# Designing a minibinder against a VbhA antitoxin domain

The binder covers a mostly helical surface on the antitoxin VbhA domain-containing protein of Microbacterium sp. RURRCA19A. Alanines and larger nonpolar residues run along it, joined by arginines on one helix and acidic residues on another.

Target sequence: MTTVAPVTSLQSVPVVDDFQRRREDARSAFLEKARAMTSAAAAGDLDDLNLYEVIDRAAELDVVLDEWCGVEDEYERQRG

Starting binder, 71 residues: RRRAARAALAKGFTVKEAAELLVEVIEGMLEFDEYYKSIGDEPSRETRRTMKENLKVFREEGRRLLKELAQ

Predicted structure:
Amino acid sequence: MTTVAPVTSLQSVPVVDDFQRRREDARSAFLEKARAMTSAAAAGDLDDLNLYEVIDRAAELDVVLDEWCGVEDEYERQRG
Amino acid sequence: RRRAARAALAKGFTVKEAAELLVEVIEGMLEFDEYYKSIGDEPSRETRRTMKENLKVFREEGRRLLKELAQ
């Protein structure tokens, strides 16, 4: 049950296994975004951004952070 | 690091300082993640809340400064 059969994979995978994959995906998306931003800063790519662009970058990071935190909170409720 | 970023945001920041502060906030998040990985654990709910709070404060102060500059 993988991405090659998306419709049937969710129906046949136990809820716990689905949450584990969602948790890992959401955490990875956040970390990839965070690392990309620090790498861009180290390369000097953020040096010329105006304030609006900096705030927009922060908003982009907040989207993936909120998704990760939401999945983790949902998982903790399922366990409890 | 969370306290240092929070204190800097509370004082306000210039446009030039904004990108540097954002990077410091992000580096703090990555340090939390690296710490938990090093001990074989996952970031706690409180750690994730701290990450969200620091980013939220940055965004709120940034939007306030942007609004002032637009006037």

All structures here are computed, and the binding outcomes are judged from those models rather than measured. Each variant mutates the incumbent, the best binder so far.

## 1. I26V and R45K

Would this variant outcompete the incumbent for the target?

Prediction: Plausibly not; they look evenly matched, so the incumbent stays. Valine keeps the target's Ala34, Met37 and Thr38 but loses Leu61. Lysine only grazes the target's Asp73 and Glu76, where arginine formed salt bridges. Both conservative changes appear tolerable.

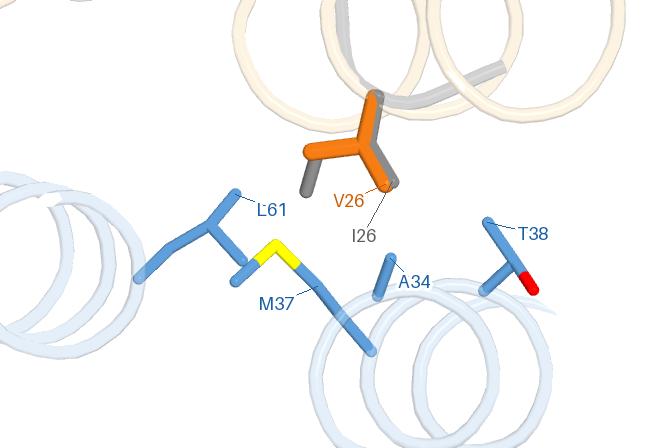
I26V beside target Ala34, Met37, Thr38 and Leu61, with the old side chain gray, the new orange and target residues blue. Here and below, any dashes link polar atoms that lie close in one sampled model; the text follows the consensus of the predictions, so the two can differ.

## 2. V23I and R59W

Will these mutations let the binder engage the target more strongly?

Prediction: No, much less strongly. Isoleucine reaches beyond target Ala41 to Thr38 and Leu46, while tryptophan gives up arginine's close packing and salt bridge to target Asp62. That loss may dominate, though neither mutation is isolated.

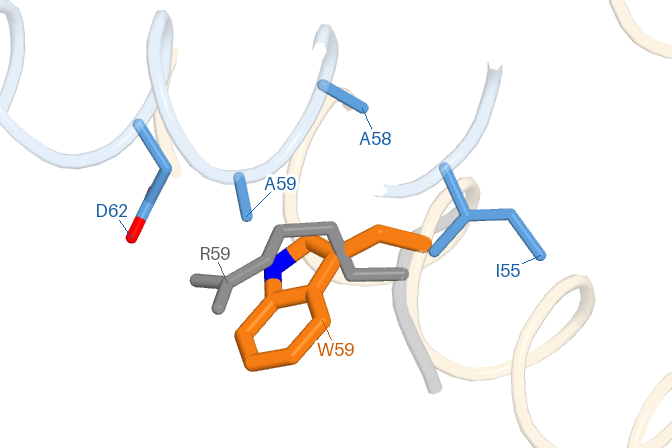
R59W beside target Ile55, Ala58, Ala59 and Asp62.

## 3. R45I and L55V

Do these mutations reduce the binder's affinity?

Prediction: Yes, affinity seems to fall sharply. Arginine paired with target Asp73 and Glu76, and leucine rested against target Ala58, Leu61 and Asp62. Both replacements are beta-branched and may suit the helix less, but no reliable complex emerges to show their contacts.

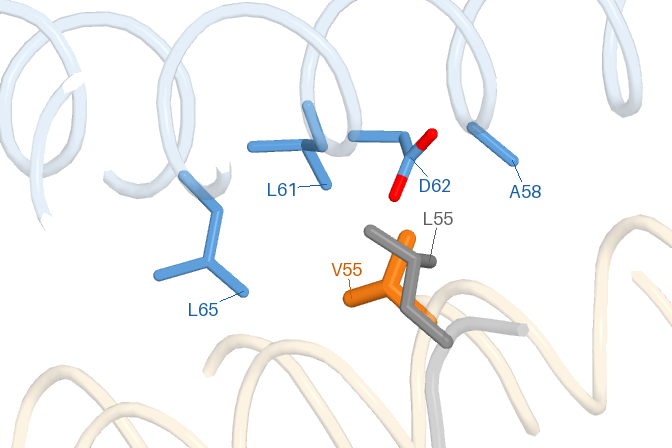
L55V beside target Ala58, Leu61, Asp62 and Leu65.

## 4. L30A and R59Q

What binding outcome is expected?

Prediction: Probably greatly diminished binding. The binder cannot be placed with confidence. By inference, alanine is too short to replace leucine against target Ala34 and Arg35, and neutral glutamine cannot reproduce the salt bridge to target Asp62.

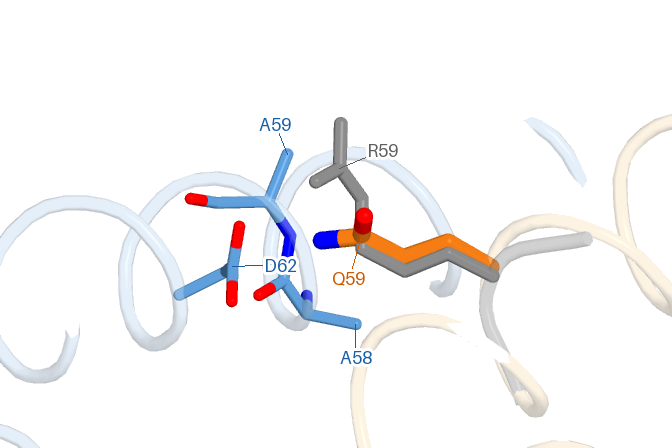
R59Q beside target Ala58, Ala59 and Asp62.

## 5. V15G and G62M

Would this variant outcompete the incumbent?

Prediction: Yes, plausibly it would, and both mutations carry forward. Glycine surrenders valine's packing against target Leu51, while methionine settles onto target Leu51 and Ile55, previously only brushed from position 62. Binder Ala18 also gains target Val54. Moving bulk between the binder's helices may fit this nonpolar patch better.

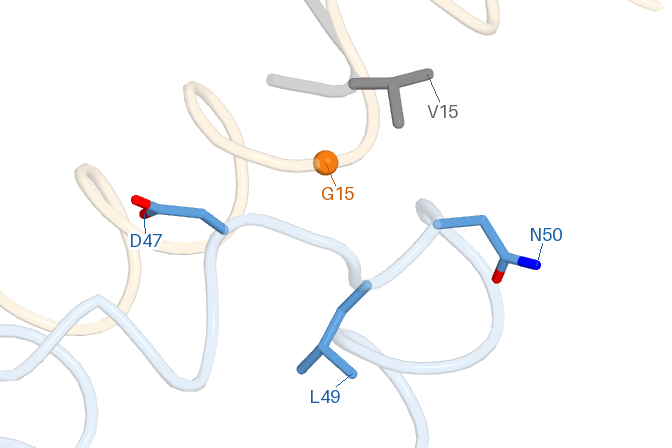
V15G near target Asp47, Leu49 and Asn50, with the old binder overlaid on the new pose.

## 6. M29V and L30F

Will this pair strengthen engagement?

Prediction: No, it becomes much weaker. Valine still meets target Phe30, and phenylalanine still meets target Ala34 and Arg35. Binder Asp33 loses a salt bridge to target Arg35, but the contacts do not explain so large a drop.

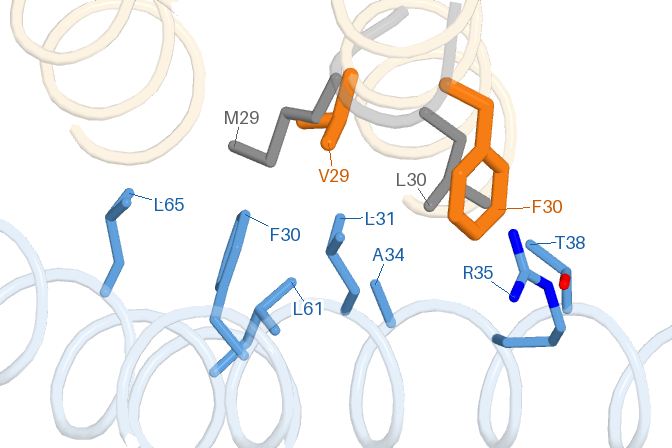
M29V and L30F near target Phe30, Leu31, Ala34 and Arg35.

## 7. E42D and R45N

Does this pair lower affinity?

Prediction: Yes, affinity seems to drop steeply. Glutamate's salt bridge to target Arg23 and arginine's to target Asp73 disappear. The binder shifts, leaving both replacements just skimming target Arg79. Shorter side chains may anchor this end poorly.

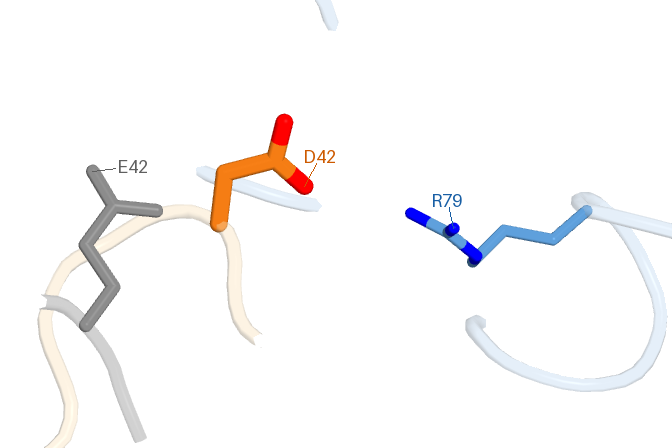
E42D near target Arg79, with the old binder overlaid on the new pose.

## 8. K16W and P43W

What is the expected effect on binding?

Prediction: Probably little change, so neither mutation is kept. Binder Trp16 lies against target Asp47, which lysine scarcely reached, and Trp43 takes over proline's contact with target Trp68. The added bulk seems to bring no net benefit.

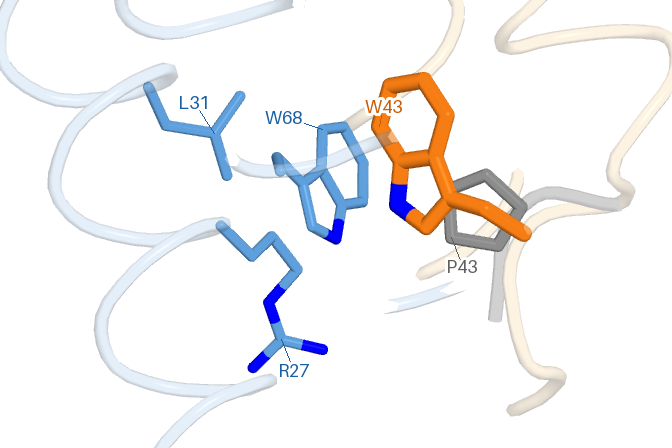
P43W beside target Arg27, Leu31 and Trp68.

## 9. K16I and R48Y

Would this variant beat the incumbent for the target?

Prediction: No, plausibly it would lose badly. Isoleucine meets target Asp47, as the tolerated tryptophan did. Tyrosine preserves arginine's packing against target Trp68, Cys69 and Glu72 but not its salt bridges to Asp73 and Glu76, suggesting that charge matters here.

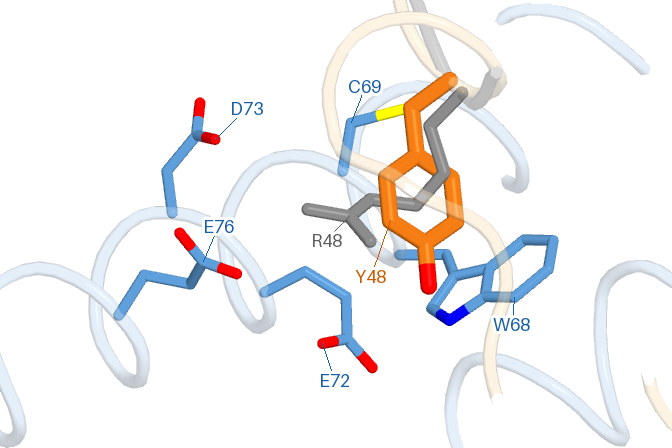
R48Y beside target Trp68, Cys69, Glu72, Asp73 and Glu76.

## 10. E34T and K37A

Will the binder now hold the target more strongly?

Prediction: No, about as strongly, and the incumbent stays. Glutamate's attraction to target Arg35 and lysine's repulsion from it both vanish, perhaps cancelling out. Neither replacement makes lasting contact.

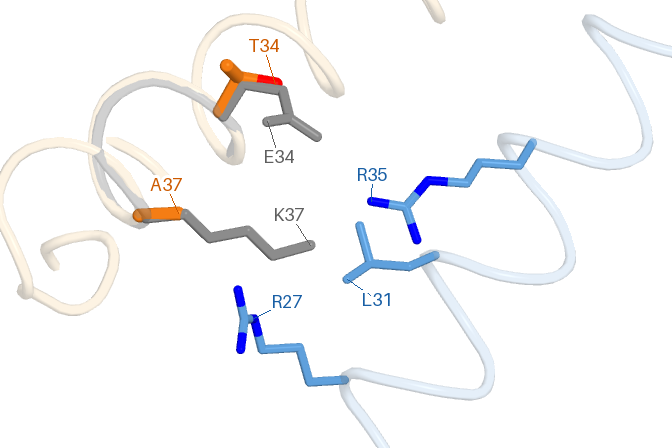
E34T and K37A near target Arg27, Leu31 and Arg35.

## 11. E27Q and R48K

Do these mutations cost affinity?

Prediction: Yes, seemingly a great deal. Glutamine loses a faint contact with target Thr38. In a shifted pose, lysine lies against target Tyr75, without arginine's bridges to Asp73 and Glu76. Position 48 may need arginine's reach and broad guanidinium group as well as its charge.

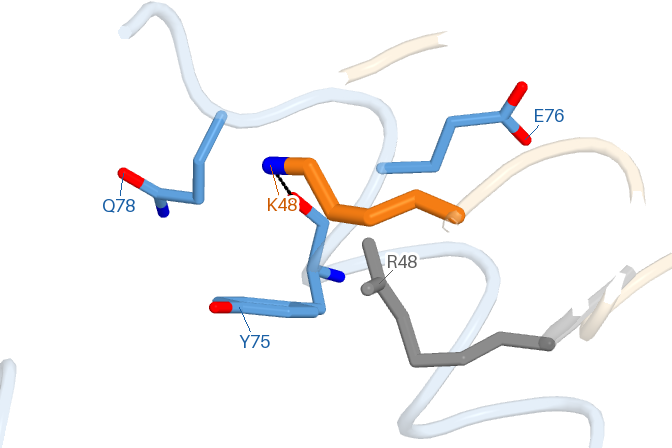
R48K near target Tyr75, Glu76 and Gln78, with the old binder overlaid on the new pose.

## 12. T14F and L66S

How is binding expected to respond?

Prediction: Probably unchanged, so neither mutation is kept. Phenylalanine brushes target Leu51, whereas threonine had no stable partner. Serine retains target Leu51 and Tyr52 but loses Ile55, suggesting that leucine's bulk is dispensable.

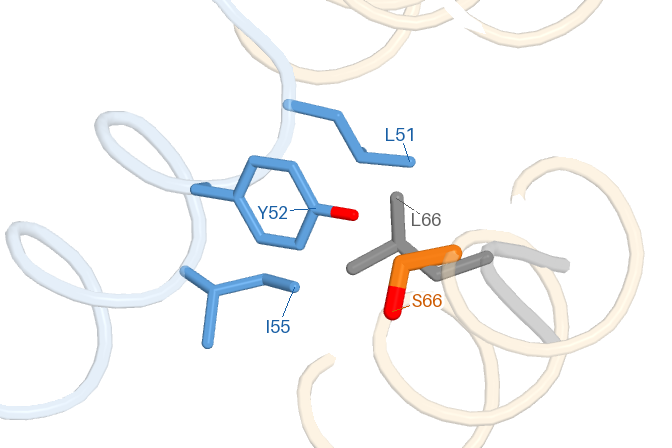
L66S beside target Leu51, Tyr52 and Ile55.

## 13. D33G and F58L

Would this variant outcompete the incumbent?

Prediction: No, plausibly it would lose. Glycine drops aspartate's salt bridges to target Arg27 and Arg35 and most of its contact with Leu31. Leucine fails to replace phenylalanine against target Val54 and Ala58. Lost packing or a more flexible helix could be responsible.

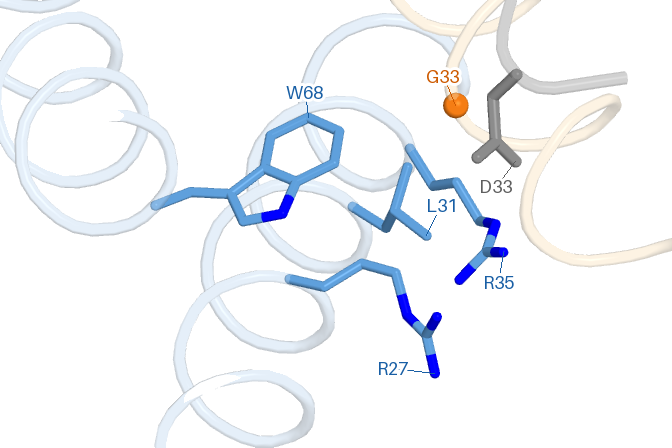
D33G near target Arg27, Leu31, Arg35 and Trp68.

## 14. G15L and L22D

Will this pair tighten engagement?

Prediction: No, it weakens greatly. The binder shifts, and neither new residue makes consistent contact. Glycine sat lightly near target Leu49 and Leu51, while binder Leu22 nestled against target Met37, Val54 and Ala58. Aspartate is probably costly to bury there, and the larger residue 15 may add crowding.

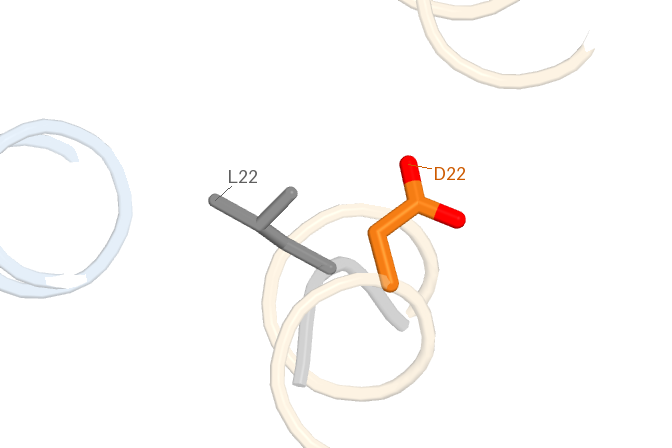
L22D, with the old binder overlaid on the new pose and no target residue near enough to draw.

## 15. E42D and L55F

Does this pair reduce affinity?

Prediction: No, affinity seems steady, and the incumbent stays. The pose shifts: position 42 swaps target Arg23 for Arg79 as its salt-bridge partner, and position 55 leaves target Ala58, Leu61 and Asp62 for Trp68, Cys69 and Glu72. The new contacts may offset those lost.

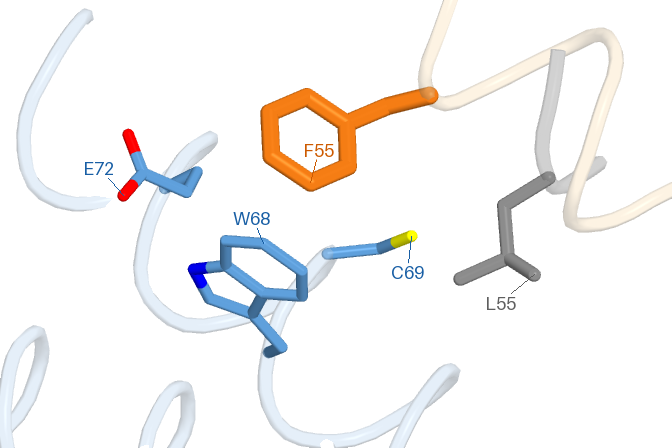
L55F beside target Trp68, Cys69 and Glu72, with the old binder overlaid on the new pose.

## 16. D33Y and L66A

What binding outcome is expected?

Prediction: Probably improved binding, and both mutations carry forward. Tyrosine gives up aspartate's salt bridges and lies against target Arg27 and Leu31. Alanine loses target Ile55, keeps Leu51 and Tyr52, and adds a backbone hydrogen bond to Tyr52. The aromatic packing, the hydrogen bond or both may help.

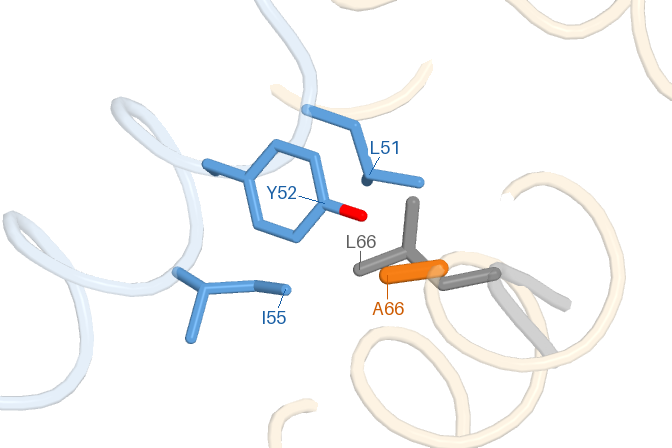
L66A beside target Leu51, Tyr52 and Ile55.

## 17. L22V and I26G

Would this variant beat the incumbent?

Prediction: No, plausibly it would lose by a wide margin. Valine keeps target Met37 and Val54 but trades Ala58 for Arg57. Glycine loses nearly all of isoleucine's contact with target Ala34, Met37, Thr38 and Leu61, probably hollowing out the interface.

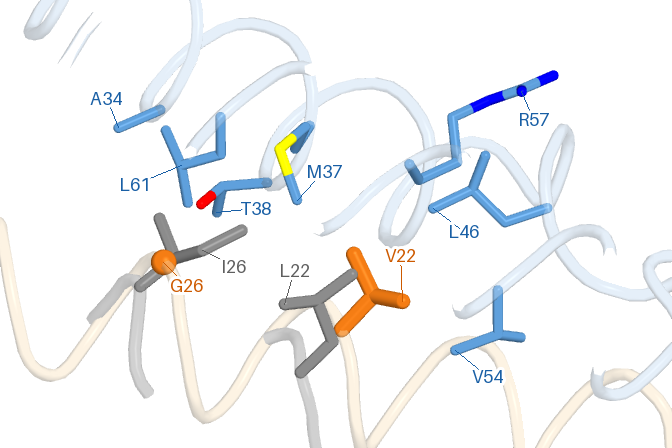
L22V and I26G near target Ala34, Met37, Thr38, Val54, Arg57 and Leu61.

## What the target wants

The best design carries V15G, D33Y, G62M and L66A and is predicted to bind better than the start.

Final sequence: RRRAARAALAKGFTGKEAAELLVEVIEGMLEFYEYYKSIGDEPSRETRRTMKENLKVFREEMRRLAKELAQ

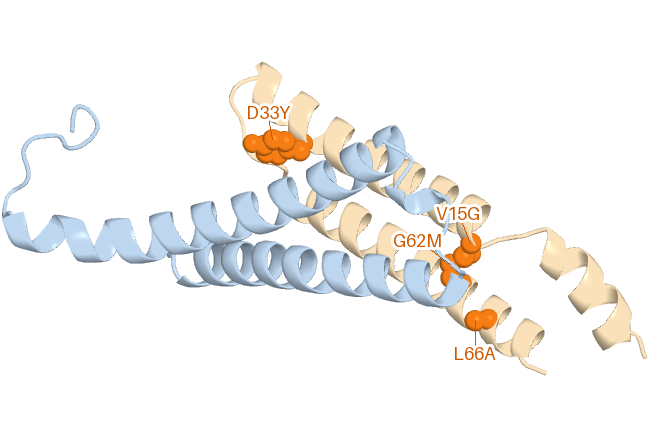
The final complex, with the target pale blue, the binder pale orange and side chains changed from the start as orange spheres.

Because mutations came in pairs, preferences at single positions are inferences. The predictions favor a nonpolar core of binder Leu22, Ile26, Met29, Leu30, Leu55 and Phe58, covering the target around Phe30, Ala34, Met37, Val54 and Leu61. Near target Leu51, they favor binder Met62 paired with Gly15. They also favor aromatic Tyr33 against target Arg27 and Leu31, together with a small alanine at binder position 66.

Facing the target's acidic helix, they favor arginines at binder positions 48 and 59, and a positive side chain at 45, where lysine seems acceptable. They argue against charge at 22, glycine at 26, shrinking several core residues at once, and exchanging the arginines at 48 or 59 for aromatic bulk or shorter side chains.